# Reading mutations at an antibody interface with arsenate reductase

The target, arsenate reductase (glutaredoxin) from Cytophagia: MITIYGIPACNTMKKAFDFLKNQSVSYEFHDYKKKSISPETLSLFLEKLGPATVLNKNGSTYKQLDDDTKKSLENPDSLFEFLQQKTSAIKRPILVDGERILAGFDEEKMHAWLNK

The starting antibody Fv: VH: QVQLVESGGGVVRPGRSLRLSCAASGFTFSFSIMNWVRQAPGKGLEWVAYIFLAPKYIYYRDSVKGRFTISRDDSKNTLYLQMNSLRTEDTAVYYCAREELREDEGGRYYYVMDVWGLGTTVTVSS VL: DIVMTQSPLSLSVTPGEPASISCRSSQSVQNVFGRNRLDWYLQKPGHSPQLLIYLGSNRESGVPDRFSGSGSGTEYTLKISRVEAEDVGVYYCMQSYYLPKTFGQGTKLEIK

In silico complex, binder last:
Amino acid sequence: MITIYGIPACNTMKKAFDFLKNQSVSYEFHDYKKKSISPETLSLFLEKLGPATVLNKNGSTYKQLDDDTKKSLENPDSLFEFLQQKTSAIKRPILVDGERILAGFDEEKMHAWLNK
Amino acid sequence: QVQLVESGGGVVRPGRSLRLSCAASGFTFSFSIMNWVRQAPGKGLEWVAYIFLAPKYIYYRDSVKGRFTISRDDSKNTLYLQMNSLRTEDTAVYYCAREELREDEGGRYYYVMDVWGLGTTVTVSS
Amino acid sequence: DIVMTQSPLSLSVTPGEPASISCRSSQSVQNVFGRNRLDWYLQKPGHSPQLLIYLGSNRESGVPDRFSGSGSGTEYTLKISRVEAEDVGVYYCMQSYYLPKTFGQGTKLEIK
Repeated sequence: MITIYGIPACNTMKKAFDFLKNQSVSYEFHDYKKKSISPETLSLFLEKLGPATVLNKNGSTYKQLDDDTKKSLENPDSLFEFLQQKTSAIKRPILVDGERILAGFDEEKMHAWLNK
Repeated sequence: QVQLVESGGGVVRPGRSLRLSCAASGFTFSFSIMNWVRQAPGKGLEWVAYIFLAPKYIYYRDSVKGRFTISRDDSKNTLYLQMNSLRTEDTAVYYCAREELREDEGGRYYYVMDVWGLGTTVTVSS
Repeated sequence: DIVMTQSPLSLSVTPGEPASISCRSSQSVQNVFGRNRLDWYLQKPGHSPQLLIYLGSNRESGVPDRFSGSGSGTEYTLKISRVEAEDVGVYYCMQSYYLPKTFGQGTKLEIK
């Protein structure tokens, strides 16, 4: 079972949903805003993708932080709590199928990932 | 009950190596953050190294970086510290310490360094 | 590195009297959610450190209620309302907001 994580009101998410529907792929959607994220799921993301991928430094949530807070996020303890509380700073979409994981939306990469 | 037991300390000359072990029991080791903290004779506490989700989440104090390697074997519930190129200033009691993930009443999660081992003594002298 | 400065470095207290230890950080160790990443440890003679207070003011399980922590940002205080003989040892504050984690110098508490 494929689970897609993100926020539904995002253009990249809409593209990902449309692509999955066009490929007739069944999936479950995990809405960060509605369900937050469990410690287990966040740990999986950090382990498989790394902090540079999981923390969205290009979004407004991160860019609005002062420099001291940005520096603190180099500490995994602080990063872990921050991402749990500010899930808008977590990379989206993230797709999980068992031990397989894909971050972001790219049609070629997603097509290849789905057909493995 | 949570328990941490260090071993592998000893007396060595400068430039030599030692490998410390920390045997853990009573908790889910693979989800924990593990630290090494040292205390020179008659001195205060000094953080040495940190390991979380290996291999991407390993951090060292600057004075040991390149000489010390922290690692873990989750199947054996054991934390390690490989100490190479030892110097007299590395003389200390070495403690392992775990960080526990806790949840507050608001459903927020945080880590606390709550349990320390018994310590193992490393003496580096000529 | 964040410097943690404890005051005093040594205390001699009559049993039953209060004690107070301050810890100052060179930068704020309070996160954007208001969480103070400051812990207090006691190292009794011949023993490893034990956690007393976590996140500024939370008493660890098994710690007597005569111990309390307060403060925020850069200024933190550990208070013992009535010192007992078993409280002898060295008290350390530690910040865990930034890497490397750093400790204060320690405060040695003795009984008069």

The site is mostly helical. It combines the target's nonpolar Pro39, Leu46, Pro51, Pro76, Phe80 and Phe82 with polar Ser72, Asn75 and Gln84 and acidic Glu47, Asp77 and Glu81. Antibody residues are marked HC (heavy chain) or LC (light chain), and unmarked residues belong to the target. Numbering runs sequentially along each chain and follows no antibody scheme.

All structures and binding effects here are computed, so they are plausible estimates rather than measurements.

## Trial 1: HC Tyr111→His

HC Tyr111, in CDR-H3, rests against Asp77 and Phe80. Should HC Tyr111→His be considered a gain-of-binding mutation?

No, the predicted effect is neutral, and the starting design remains the current lead. Histidine gives up Asp77 but still meets Phe80, which suggests that a smaller ring is enough here.

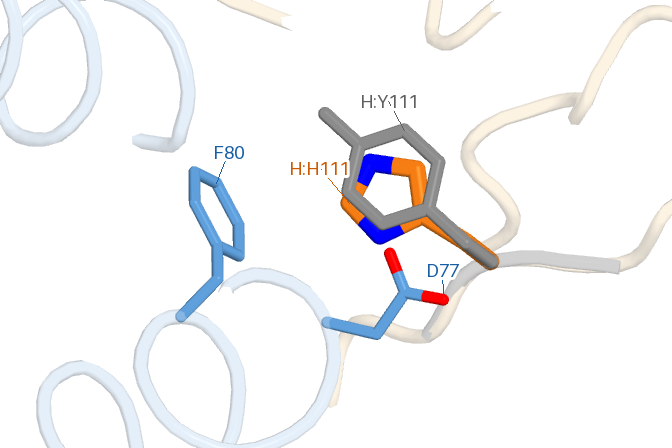
HC Tyr111→His beside Asp77 and Phe80, with the old side chain gray, the new one orange and target residues blue. The close-ups each come from a single predicted structure, whose polar contacts are dashed; some don't hold up in repeat predictions, and the text doesn't count them.

## Trial 2: HC Tyr109→Gln and LC Tyr98→Asp

HC Tyr109, in CDR-H3, touches Pro39 and Gln84, and its backbone hydrogen-bonds to Gln84. LC Tyr98, in CDR-L3, lies against Lys71 and Ser72. Do glutamine and aspartate, respectively, make a poorer binder?

Yes, a poorer binder is predicted. The glutamine touches Pro39 and hydrogen-bonds to Gln84, while the aspartate forms a salt bridge with Lys71. These polar links may not repay the lost aromatic packing, though either mutation could be responsible.

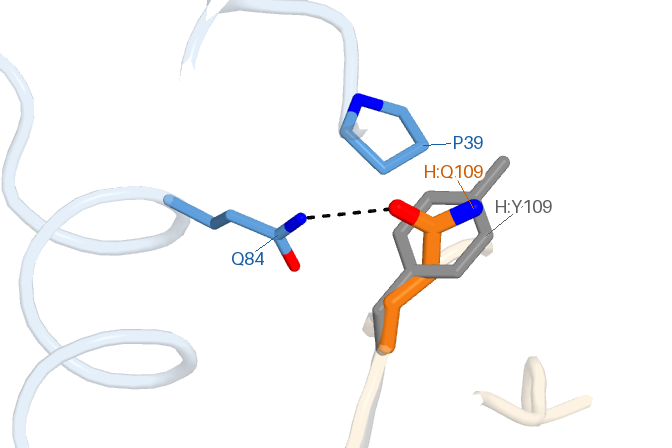
HC Tyr109→Gln with the target's Pro39 and Gln84.

## Trial 3: LC Tyr97→Gln

LC Tyr97, in CDR-L3, leans on Ser72 and hydrogen-bonds to it, while its backbone bonds to Asn75 and Ser78. Does binding get worse or better with glutamine?

Most likely neither, by the prediction. Glutamine loses the hydrogen bonds but stays against Ser72, hinting that this packing matters more.

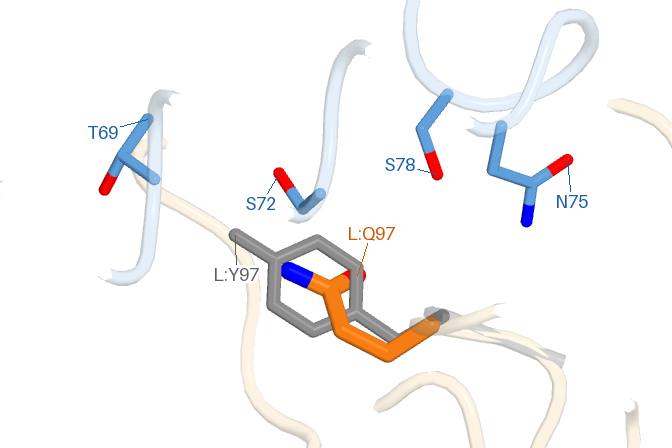
LC Tyr97→Gln among the target's Thr69, Ser72, Asn75 and Ser78.

## Trial 4: HC Tyr109→Gly and LC Tyr97→Lys

Glycine removes the HC ring that meets Pro39 and Gln84, and lysine replaces the LC ring on Ser72. Is this variant worse at binding than the current lead?

Yes, it is modelled as worse. Both positions retain their backbone bonds, and lysine still reaches Ser72. Glycine cannot cover Pro39, although HC Glu103 now touches it. Lost packing or a looser loop could explain the decline, but lysine may contribute too.

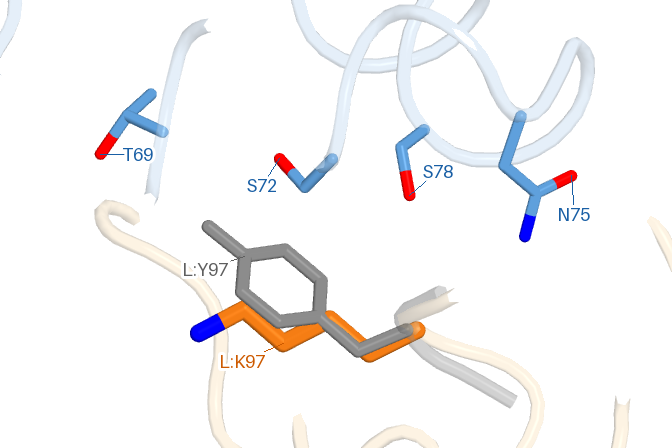
LC Tyr97→Lys near the target's Ser72, Asn75 and Ser78.

## Trial 5: LC Tyr97→Ser

Serine puts a hydroxyl on a much shorter side chain where tyrosine engages Ser72, Asn75 and Ser78. Is it an upgrade over the current lead?

No, it is a predicted downgrade. Serine only grazes those residues and is probably too short to settle against Ser72 as glutamine does.

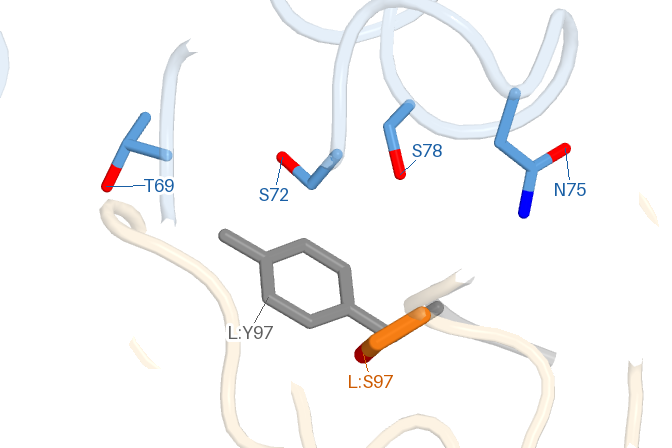
LC Tyr97→Ser with the target's Ser72, Asn75 and Ser78.

## Trial 6: HC Tyr109→Gln and HC Tyr111→Lys

These CDR-H3 tyrosines together cover Pro39, Gln84, Asp77 and Phe80. Does exchanging them for glutamine and lysine cost anything?

Yes, the predicted loss of binding is large. Glutamine keeps Pro39 and the backbone bond to Gln84, and lysine keeps only Phe80. Elsewhere, LC Arg37 switches its salt bridge from Asp77 to Glu81, HC Lys56 leaves Gly50, and LC Phe33 leaves Glu81. Removing both rings may unsettle the wider interface.

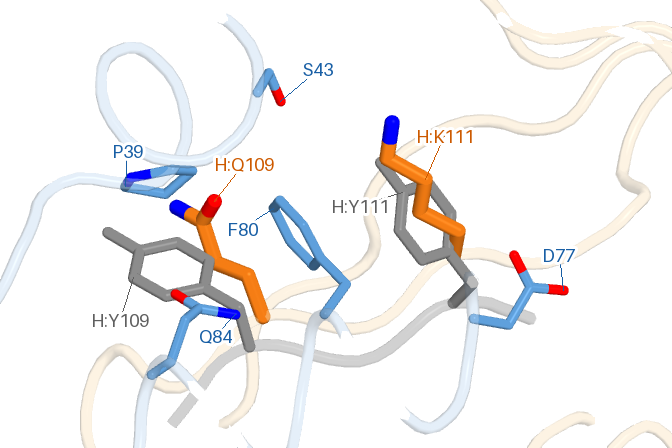
HC Tyr109→Gln and HC Tyr111→Lys with the target's Pro39, Ser43, Asp77, Phe80 and Gln84.

## Trial 7: LC Asn31→Val and LC Lys101→Val

LC Asn31, in CDR-L1, hydrogen-bonds to Glu81, and LC Lys101, in CDR-L3, pairs with Asp77. Does valine at both positions count as a gain of binding?

No, binding is computed to weaken. LC Val31 touches Glu81, LC Val101 finds no lasting partner, and CDR-H2 contacts rearrange. Depriving the carboxylates of polar partners is a likely cause.

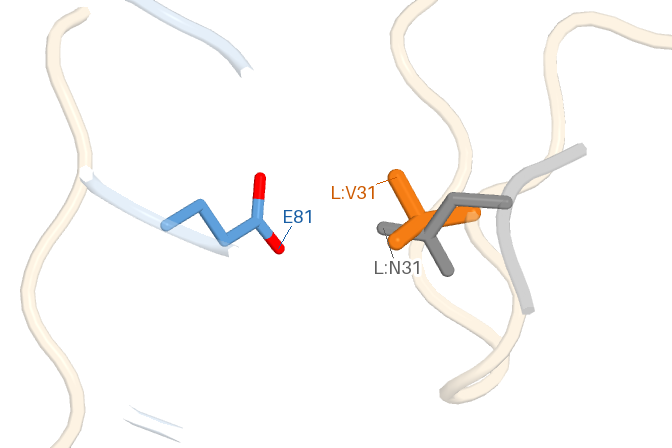
LC Asn31→Val beside the target's Glu81.

## Trial 8: HC Tyr109→Met and LC Val32→Ala

HC Tyr109 covers Pro39 and Gln84, while LC Val32, in CDR-L1, nestles against Thr69 and Phe82. Do methionine and alanine make a poorer binder?

Yes, the model gives a poorer one. Methionine preserves the tyrosine's contacts, whereas alanine loses Phe82 and scarcely reaches Thr69. That points toward the alanine, although neither mutation is tested alone.

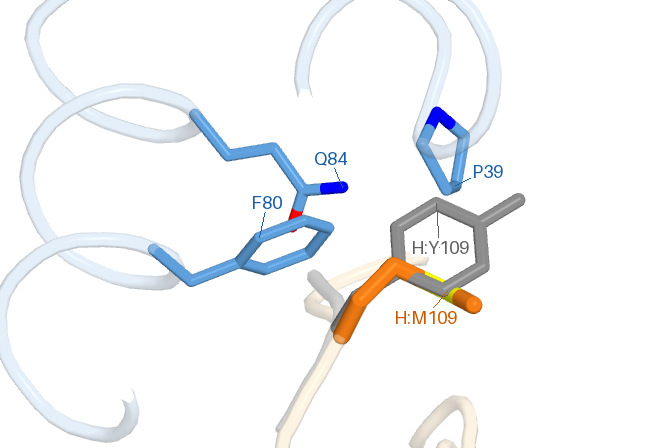
HC Tyr109→Met with the target's Pro39, Phe80 and Gln84.

## Trial 9: LC Tyr97→Leu

Leucine offers a branched hydrocarbon where tyrosine both touches and hydrogen-bonds to Ser72. Does binding get worse or better?

Better, the prediction says, and this variant becomes the current lead. Leucine keeps the Ser72 packing and the backbone bonds to Asn75 and Ser78. The hydrogen bond to Ser72 appears dispensable, and a compact nonpolar group may fit more comfortably.

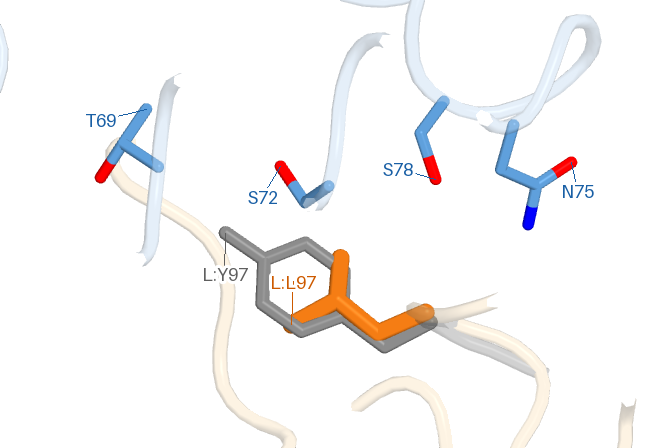
LC Tyr97→Leu among the target's Thr69, Ser72, Asn75 and Ser78.

## Trial 10: LC Tyr98→Arg

In the current lead, LC Tyr98 lies along Lys71 and Ser72 and hydrogen-bonds to the Asp68 backbone. Is the arginine variant worse at binding?

Yes, it is expected to be worse. Arginine retains these contacts and adds a salt bridge to Asp68, but LC Val32 loses Phe82. That loss, or a positive charge near Lys71, may outweigh the new bridge.

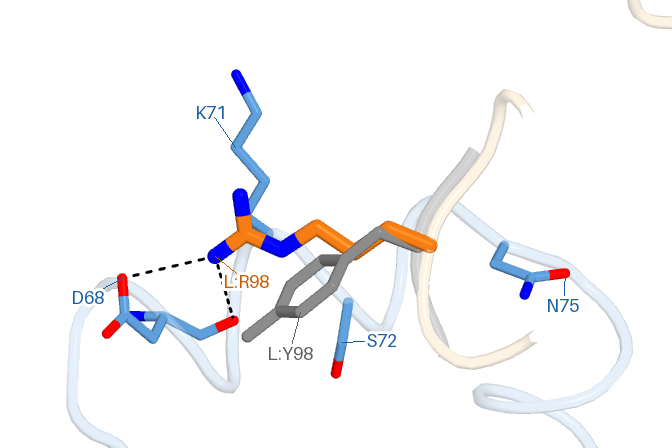
LC Tyr98→Arg with the target's Asp68, Lys71, Ser72 and Asn75.

## Trial 11: HC Tyr57→Ile

HC Tyr57, in CDR-H2, contacts Leu46, Gly50, Pro51 and Pro76 and hydrogen-bonds to the Leu46 backbone. Is isoleucine an upgrade?

Yes, a predicted upgrade, and it joins the current lead. Isoleucine keeps Leu46, Pro51 and Pro76 without the hydrogen bond. Links from HC Lys56 to Glu47, LC Val32 to Thr69 and LC Arg37 to Asp77 also disappear. A hydrocarbon suits this nonpolar patch, but the contacts do not explain the gain.

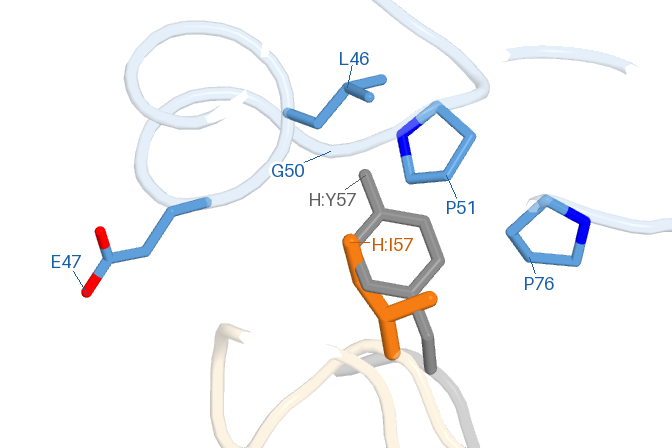
HC Tyr57→Ile near the target's Leu46, Gly50, Pro51 and Pro76.

## Trial 12: HC Tyr111→Trp and LC Arg37→Lys

HC Tyr111 now rests only on Phe80, and LC Arg37, in CDR-L1, just brushes Asp77. Do tryptophan and lysine cost anything in binding?

No, predicted binding improves, and both are carried forward. Tryptophan spans Asp77, Phe80 and Glu81, with a backbone hydrogen bond to Glu81, and lysine forms a salt bridge with that same glutamate. LC Leu99 gains Pro76, while Glu81 loses its bond to LC Asn31 and its packing with LC Phe33 and LC Arg35. The broader ring, the new charge pair or both could be responsible.

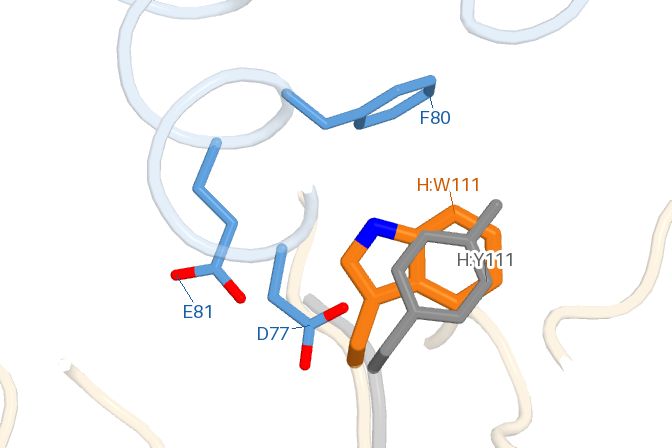
HC Tyr111→Trp with the target's Asp77, Phe80 and Glu81.

## Trial 13: HC Leu53→Glu and LC Leu97→Ser

HC Leu53, in CDR-H2, sits against Ser43, Leu46 and Glu47. LC Leu97 meets Ser72 and bonds through its backbone to Asn75 and Ser78. Should the glutamate and serine pair be considered a gain-of-binding variant?

No, predicted binding falls steeply. Glutamate touches only Glu47, which probably repels it, and serine keeps only the Ser78 bond. Other contacts with Pro76, Asp77 and Glu81 also go. Serine is already unfavorable in trial 5, so both mutations may contribute.

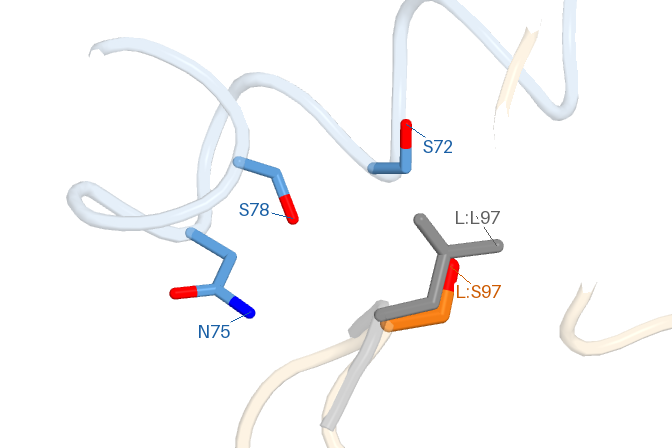
LC Leu97→Ser beside the target's Ser72, Asn75 and Ser78.

## Trial 14: HC Ile57→Asn

HC Ile57 fits against Leu46, Pro51 and Pro76. Does polar asparagine make a poorer binder than the current lead?

No, it is modelled as equivalent, and isoleucine stays. Asparagine gives up the packing but hydrogen-bonds to the Leu46 backbone, perhaps an even trade.

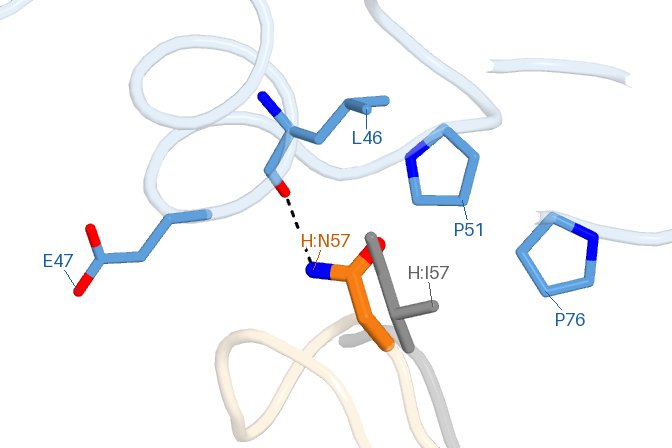
HC Ile57→Asn with the target's Leu46, Glu47, Pro51 and Pro76.

## Trial 15: HC Ile57→Val

Valine trims one carbon from the side chain facing Leu46, Pro51 and Pro76. Does binding get worse or better?

Most likely neither, as computed, so the current lead stands. Valine reaches the same residues, and the extra carbon seems unnecessary.

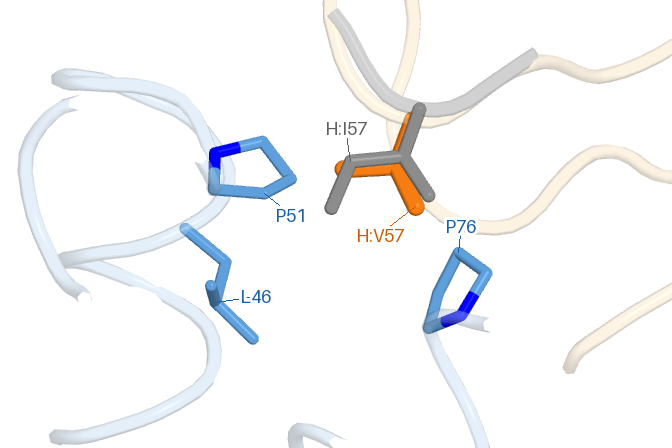
HC Ile57→Val beside the target's Leu46, Pro51 and Pro76.

## Trial 16: HC Ile57→Tyr

This mutation returns the original ring to where isoleucine meets Leu46, Pro51 and Pro76. Is the variant worse at binding?

No, the two are predicted to be comparable, and isoleucine is retained. Tyrosine keeps the packing and restores the Leu46 backbone bond, with mixed gains and losses elsewhere. Isoleucine's advantage in trial 11 may therefore depend on the surrounding sequence or reflect uncertainty in the prediction.

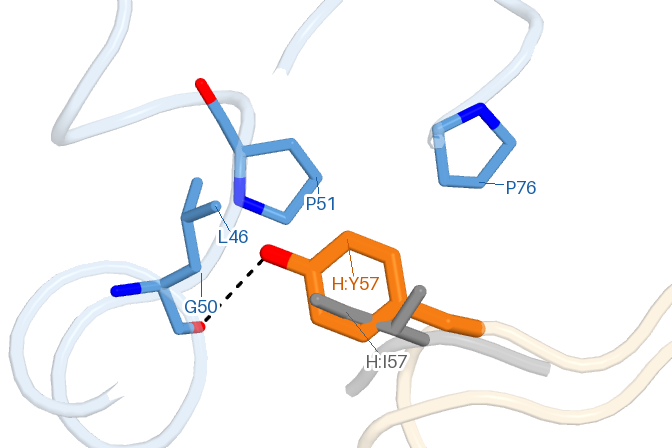
HC Ile57→Tyr with the target's Leu46, Gly50, Pro51 and Pro76.

## The design with LC Tyr97→Leu, HC Tyr57→Ile, HC Tyr111→Trp and LC Arg37→Lys

The best design overall comes from trial 12. It is predicted to bind far better than the start, and its interface is modelled with confidence.

Its sequence: VH: QVQLVESGGGVVRPGRSLRLSCAASGFTFSFSIMNWVRQAPGKGLEWVAYIFLAPKIIYYRDSVKGRFTISRDDSKNTLYLQMNSLRTEDTAVYYCAREELREDEGGRYYWVMDVWGLGTTVTVSS VL: DIVMTQSPLSLSVTPGEPASISCRSSQSVQNVFGRNKLDWYLQKPGHSPQLLIYLGSNRESGVPDRFSGSGSGTEYTLKISRVEAEDVGVYYCMQSLYLPKTFGQGTKLEIK

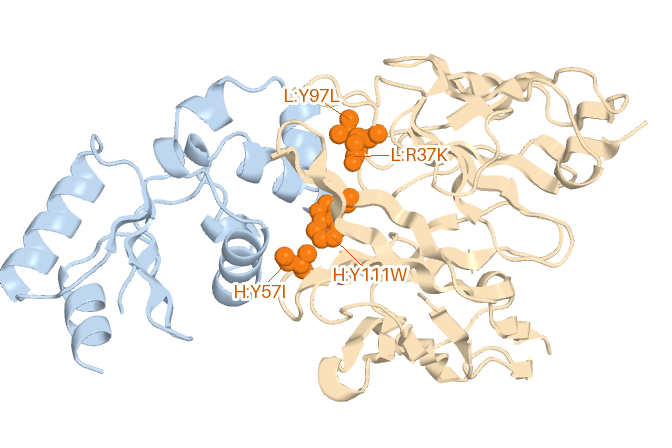
The final complex, with the target pale blue, the antibody pale orange and side chains that differ from the start as orange spheres.

## What this target wants from a binder

The predictions favor rings in CDR-H3: tyrosine at HC 109 over Pro39 and Gln84, and an aromatic residue at HC 111 over Phe80, with tryptophan best in company with LC Lys37. They also favor positive partners for Asp77 and Glu81, supplied by LC Lys101, LC Arg35 and LC Lys37.

Around Ser72, the preferred residues are leucine at LC 97 and tyrosine at LC 98, while LC Val32 appears useful against Phe82. On the Leu46 side, HC 53 is probably best left nonpolar, whereas HC 57 accepts isoleucine, valine, asparagine or tyrosine in the final design.

The predictions discourage serine at LC 97 and trading LC Tyr98 for a salt bridge. Paired mutations also warn, less specifically, against removing both of those CDR-H3 rings, stripping polar partners from the target's acids, or placing a negative charge beside Glu47.